Designing a small binder for a LytTR family transcriptional regulator

The site on this LytTR family transcriptional regulator mixes charged side chains, aromatic rings and exposed backbone across strands, loops and a helix. A binder must cover the rings while offering partners to the polar groups that it takes away from water. All structures and effects of sequence changes described here are computed, not measured.

Target sequence: MDWDGNFSLMVDSEGQAGFRTIHADDILFFCVQQNQIIAHTLEEELFTGWYSLDRLWQALKLSDPRFYRTDRVYIVNLSKIKKLDREWGKIYFTEDPGPTSKHCYVARLKLSEVQSRITSLAAEGLS

Starting binder: MSEVEKKFEELFEKGENLEKLSEEERIEYVLDKVMDSPDIRDLIEKHPEEVVKKIKEYLGKVSEKALKKNLEEFDSFASKKILEEIEKLEKEQ

Each round edits the parent, meaning the best design so far, and is compared with it.

The first round puts glutamine in place of the binder's Glu45, which rests against the target's Trp88 and forms a salt bridge with its Lys90. Predicted binding remains comparable, and the parent stays. Glutamine keeps the ring contact and hydrogen-bonds to Lys90, so the charge seems dispensable, although the binder's Phe74 loses a backbone hydrogen bond to the target's Arg108.

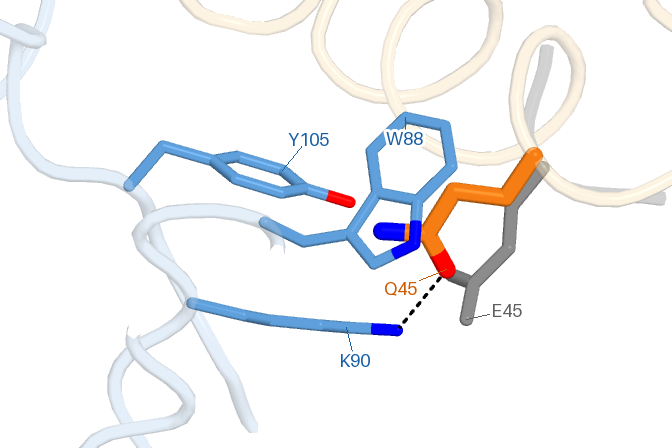
Glutamine (orange) in place of the binder's Glu45 (gray), with the target's Trp88, Lys90 and Tyr105 (blue). Only one of the repeated predictions is pictured each time, with dashes for its possible hydrogen bonds; the text goes by what most predictions agree on, which may be fewer bonds.

Next comes methionine in place of Asp75, a binder loop residue that touches the target's Ala107 and Leu109 and hydrogen-bonds to the backbone of Arg108 and Leu109. Affinity is expected to fall sharply, and the edit is dropped. The variant cannot be placed reliably on the target. A short carboxylate suits exposed backbone NH groups near the start of a helix, and methionine probably cannot fill that role.

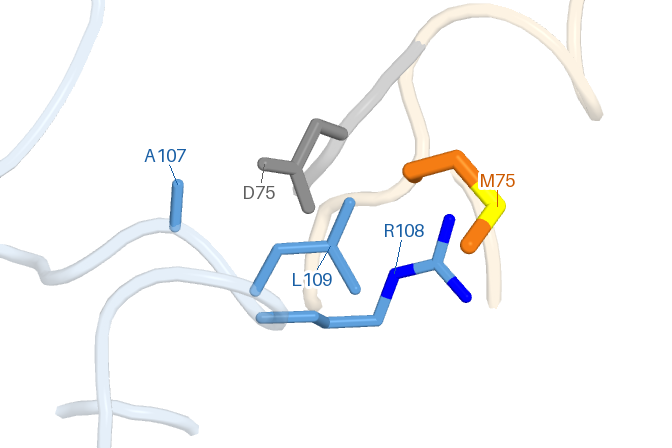
Methionine in place of Asp75, overlaid on the parent's pose beside the target's Ala107, Arg108 and Leu109.

The third round tries valine in place of the binder's Phe74, whose backbone hydrogen-bonds to the target's Arg108. The modelled complex holds about as well as before, so the parent stands. Valine makes the same bond, as befits a contact that does not use the side chain.

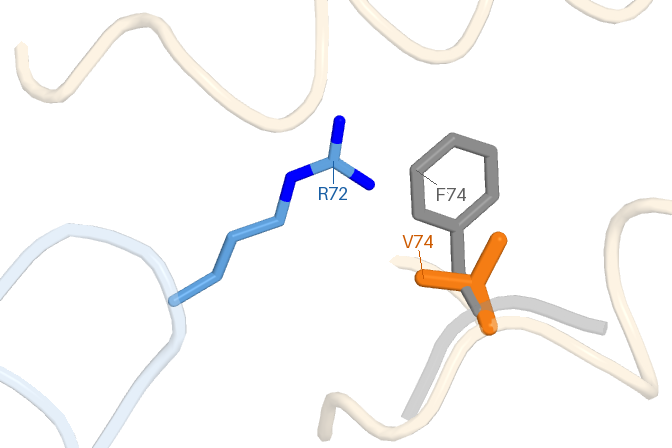
Valine in place of Phe74, near the target's Arg72.

Methionine then goes in place of the binder's Glu72, a helix residue that only grazes the target's Arg108. The predicted outcome is essentially no change, and the edit is not kept. Methionine finds no lasting contact, and the glutamate was probably contributing little.

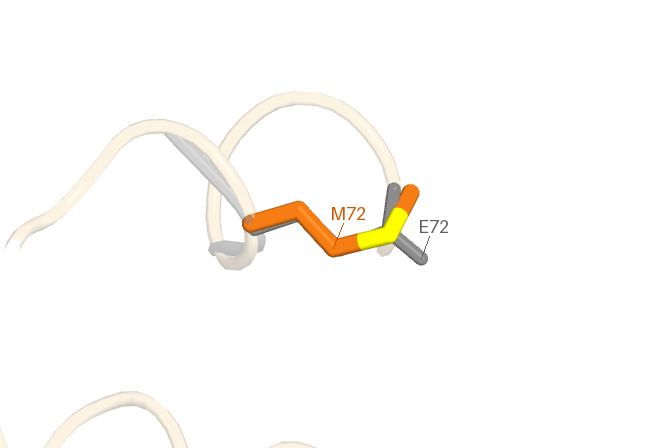
Methionine in place of Glu72, with no target residue close enough to draw.

Round five puts glutamate in place of Asp42, on the binder's third helix, which lies against the target's His103 and hydrogen-bonds to it and Tyr105. This mutant is predicted to bind less avidly than the parent and is discarded. Glutamate merely brushes Pro99, His103 and Tyr105. The charge is the same, so the extra methylene probably carries the carboxylate out of hydrogen-bonding position.

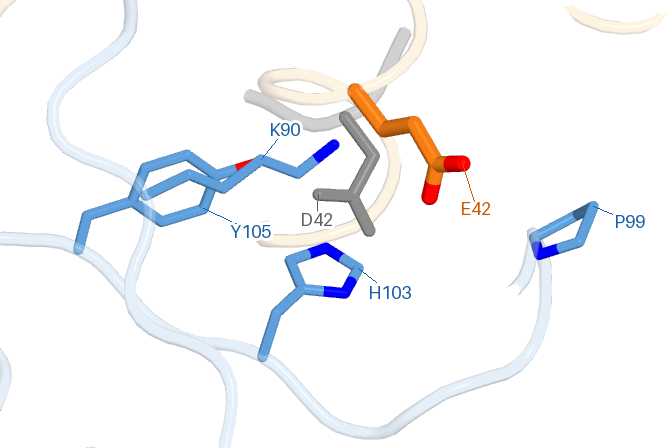
Glutamate in place of Asp42, with the target's Lys90, Pro99, His103 and Tyr105.

On the same helix, glutamine goes in place of Pro38, which has only glancing contact with the target's Val32, Gln33 and Tyr74. Predicted binding is enhanced, and this becomes the parent. Gln38 hydrogen-bonds to Tyr74 and the backbone of His103, while the binder's Asp36 settles against the target's Arg72. The likely reason is that a long amide side chain reaches polar partners to which proline offers nothing.

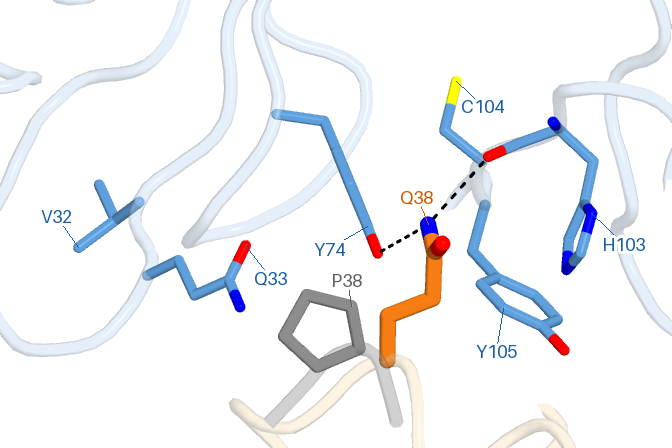
Glutamine in place of Pro38, among the target's Val32, Gln33, Tyr74, His103, Cys104 and Tyr105.

The seventh round places serine at the binder's Lys81, which lies against the target's Trp88. Computed binding remains comparable, and lysine stays. Serine hardly reaches the ring. Elsewhere, contacts with the target's Arg72, His103 and Arg108 rearrange, with both gains and losses. The lysine's contact appears to be minor, or offset by these shifts.

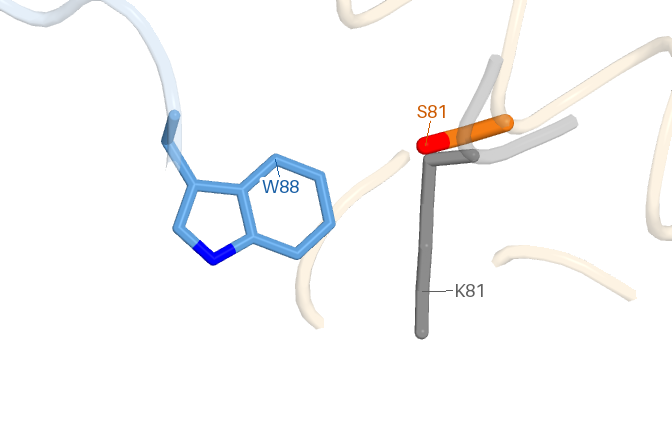
Serine in place of Lys81, beside the target's Trp88.

Now methionine goes in place of the binder's Phe74, the loop residue whose backbone bonds to the target's Arg108. Affinity is expected to increase, and the edit is carried forward. The backbone bond persists, and the binder's Ile44 now meets the target's Trp88. Since valine also kept the bond without any gain, methionine may act indirectly through the binder's own packing, though its contacts with the target do not explain the result.

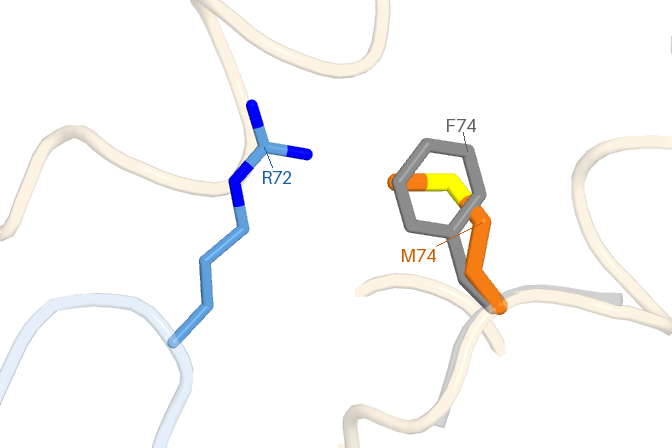
Methionine in place of Phe74, near the target's Arg72.

Round nine combines isoleucine in place of the binder's Gln38, leucine in place of Arg41 and lysine in place of Asp42. In the parent, Gln38 bonds to the target's Tyr74 and His103, Arg41 pairs with Asp71 and leans on Tyr105, and Asp42 bonds to His103 and Tyr105. The complex is predicted to weaken greatly, and the edits are rejected. No trustworthy arrangement emerges. Removing polar groups and reversing a charge plausibly dismantles this helix's network, but the blame cannot be divided among the edits.

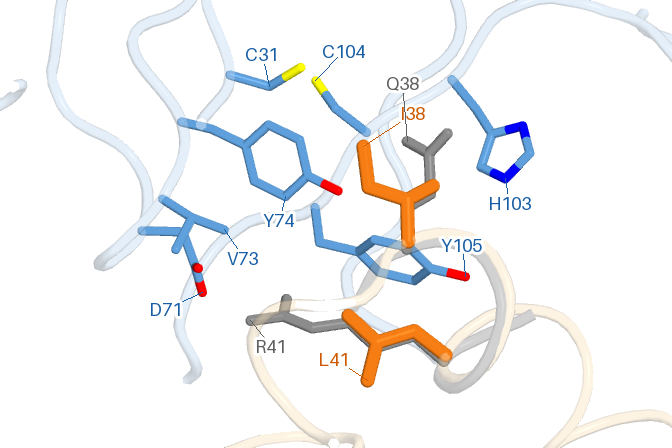
Isoleucine in place of Gln38 and leucine in place of Arg41, overlaid on the parent's pose near the target's Asp71, Tyr74, His103 and Tyr105.

The next edit is glutamine in place of the binder's Glu73, which has no stable contact with the target. The prediction is for little or no change, and the parent stays. Glutamine makes no lasting contact either, so this charge seems unimportant.

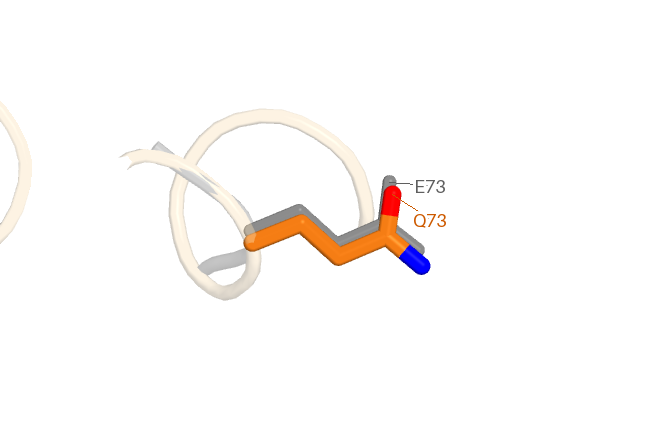
Glutamine in place of Glu73, with no target residue within drawing range.

Round eleven brings glutamine in place of the binder's Glu45, asparagine in place of His47 and isoleucine in place of Leu67. Only Glu45 consistently touches the target, at Trp88 and Lys90. The mutant is predicted to bind more avidly and becomes the parent. Gln45 stays on Trp88 and now hydrogen-bonds to Tyr105, while the other new residues remain off the interface. The binder's Gln38 gains packing against the target's His103 and its Asp75 a backbone-to-backbone bond with Arg108, while its Lys81 loses a salt bridge to Glu87. Glutamine at 45 was neutral alone on an earlier parent, so no single edit can be credited.

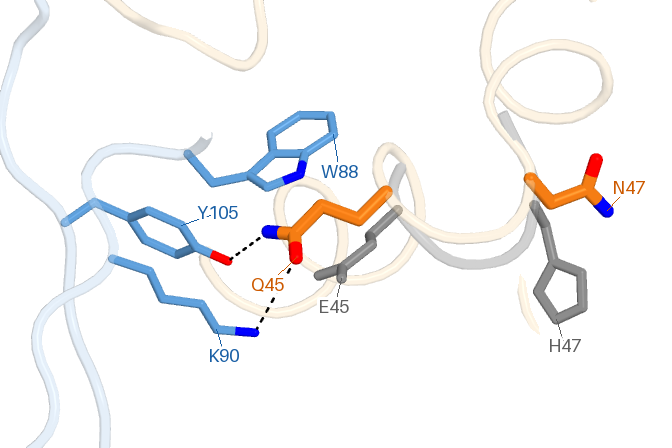
Glutamine in place of Glu45 and asparagine in place of His47, with the target's Trp88, Lys90 and Tyr105.

The twelfth round has histidine in place of the binder's Gln45, asparagine in place of Asp75 and tyrosine in place of Phe77. Gln45 contacts the target's Trp88 and Tyr105, Asp75 meets Arg108 and Leu109, and Phe77 nestles among Glu87, Trp88, Gly89 and Arg108. Predicted binding is greatly reduced, and the parent is retained. The variant's position on the target is uncertain. Losing the charge at 75 or crowding a hydroxyl in at 77 could matter, as could the histidine, but none is tested alone.

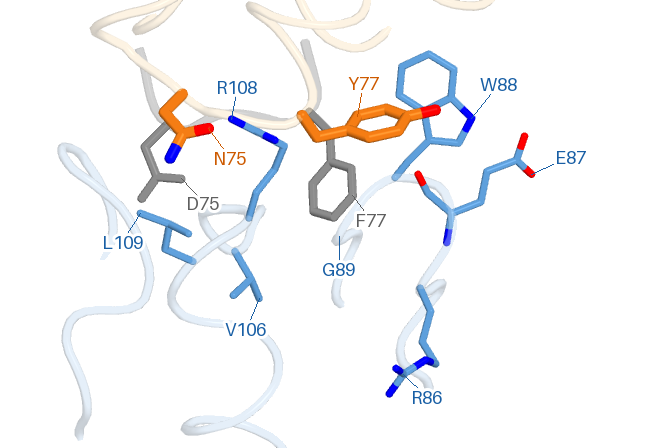
Tyrosine in place of Phe77 and asparagine in place of Asp75, overlaid on the parent's pose near the target's Glu87, Trp88, Gly89, Arg108 and Leu109.

Methionine is then tried in place of Ile27, on the binder's second helix and without steady contact with the target. Modelled binding remains comparable, and the edit is set aside. Methionine also stays off the interface, so this hydrophobic exchange seems simply to be tolerated.

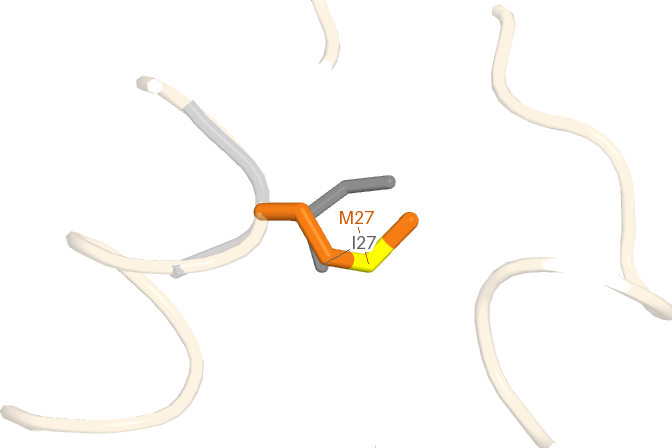
Methionine in place of Ile27, with no target residue near enough to show.

Round fourteen returns to glutamine in place of the binder's Glu73, which still has no regular partner on the target. Affinity is expected to stay put, and so does the parent. Glutamine again makes no steady contact, in agreement with round ten.

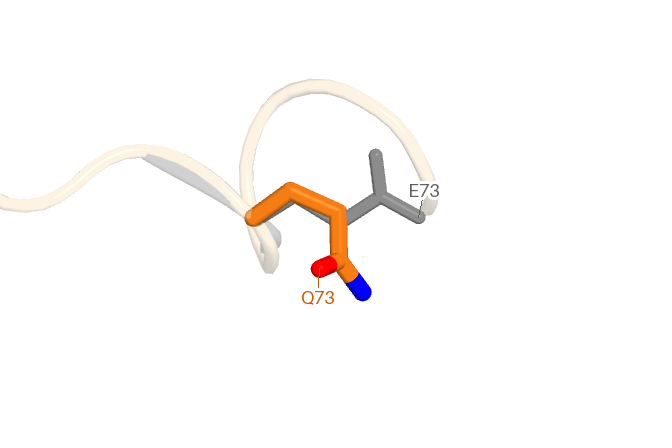
Glutamine in place of Glu73, with no target residue close enough to appear.

Then come tyrosine in place of the binder's Asp75, lysine in place of Phe77 and aspartate in place of Lys81. The original residues together cover the target's Glu87 to Gly89, Arg108 and Leu109. The complex is predicted to weaken severely, and nothing is carried forward. No dependable bound structure is found. A bulky ring at 75, a positive charge beside Arg108 and a negative one near Glu87 are all plausible causes that cannot be separated here.

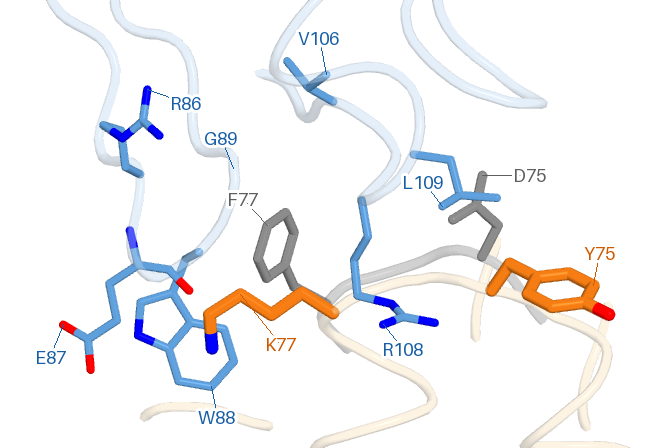
Lysine in place of Phe77 and tyrosine in place of Asp75, overlaid on the parent's pose near the target's Glu87, Trp88, Gly89, Arg108 and Leu109.

Round sixteen puts tyrosine in place of the binder's Gln45, which rests on the target's Trp88 and hydrogen-bonds to Tyr105. The predicted outcome is a decline, and glutamine stays. Tyrosine keeps the Trp88 contact but loses the hydrogen bond. Glutamate and glutamine each found a polar partner here, which the rigid ring apparently cannot do.

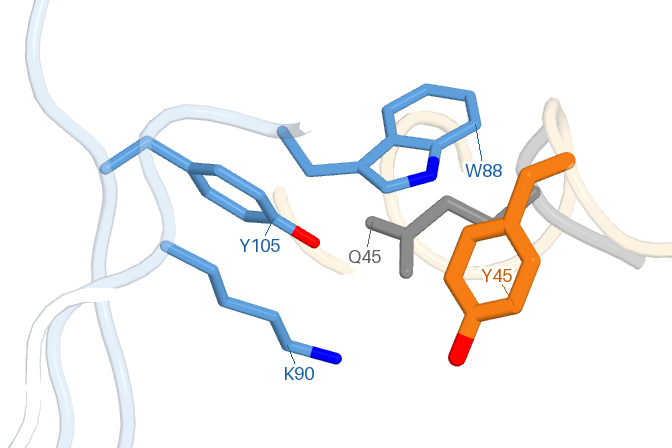
Tyrosine in place of Gln45, with the target's Trp88, Lys90 and Tyr105.

The best design overall is the one from round eleven, carrying Gln38, Gln45, Asn47, Ile67 and Met74. It is predicted to bind far better than the starting binder, and its interface is modelled with confidence.

Final binder: MSEVEKKFEELFEKGENLEKLSEEERIEYVLDKVMDSQDIRDLIQKNPEEVVKKIKEYLGKVSEKAIKKNLEEMDSFASKKILEEIEKLEKEQ

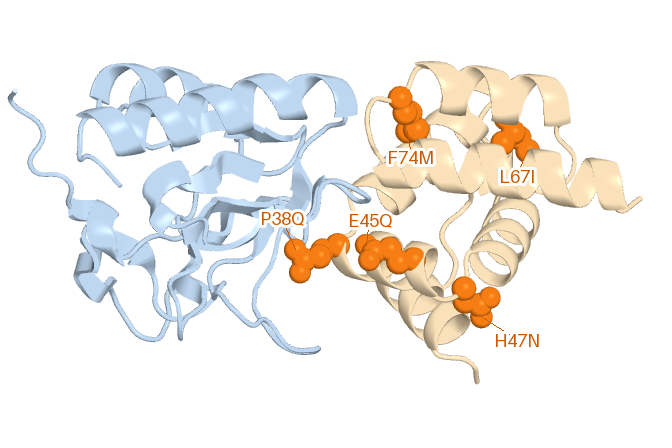
The final complex, with the target in pale blue, the binder in pale orange and the side chains that differ from the start as orange spheres.

The predictions favor a binder whose third helix presents well-fitted polar side chains. Position 38 benefits from glutamine reaching the target's Tyr74 and His103 backbone. Position 42 prefers aspartate to the longer glutamate, bonding to His103 and Tyr105 and, in the final design, pairing with Lys90. Position 45 suits glutamine or glutamate, which can lie on Trp88 and still make a polar contact, better than tyrosine. Alongside them, the binder's Arg41 pairs with the target's Asp71, Ile44 covers Trp88, and Asp32 and Asp36 pair with Arg72, though none of these is tested alone.

At the other patch, the predictions favor keeping the binder's Asp75 and Ser76 against the target's Arg108, with Phe77 between that arginine and Trp88, and methionine nearby at 74. Every variant that replaces Asp75 fares far worse, although only the methionine edit isolates it, and Phe77 is changed only together with it. The edits tried singly at binder positions 27, 72, 73 and 81 make little predicted difference. The changes to avoid are replacing Asp75, lengthening Asp42, adding a bulky ring at 45, and trading the third helix's polar network for hydrophobic or oppositely charged side chains.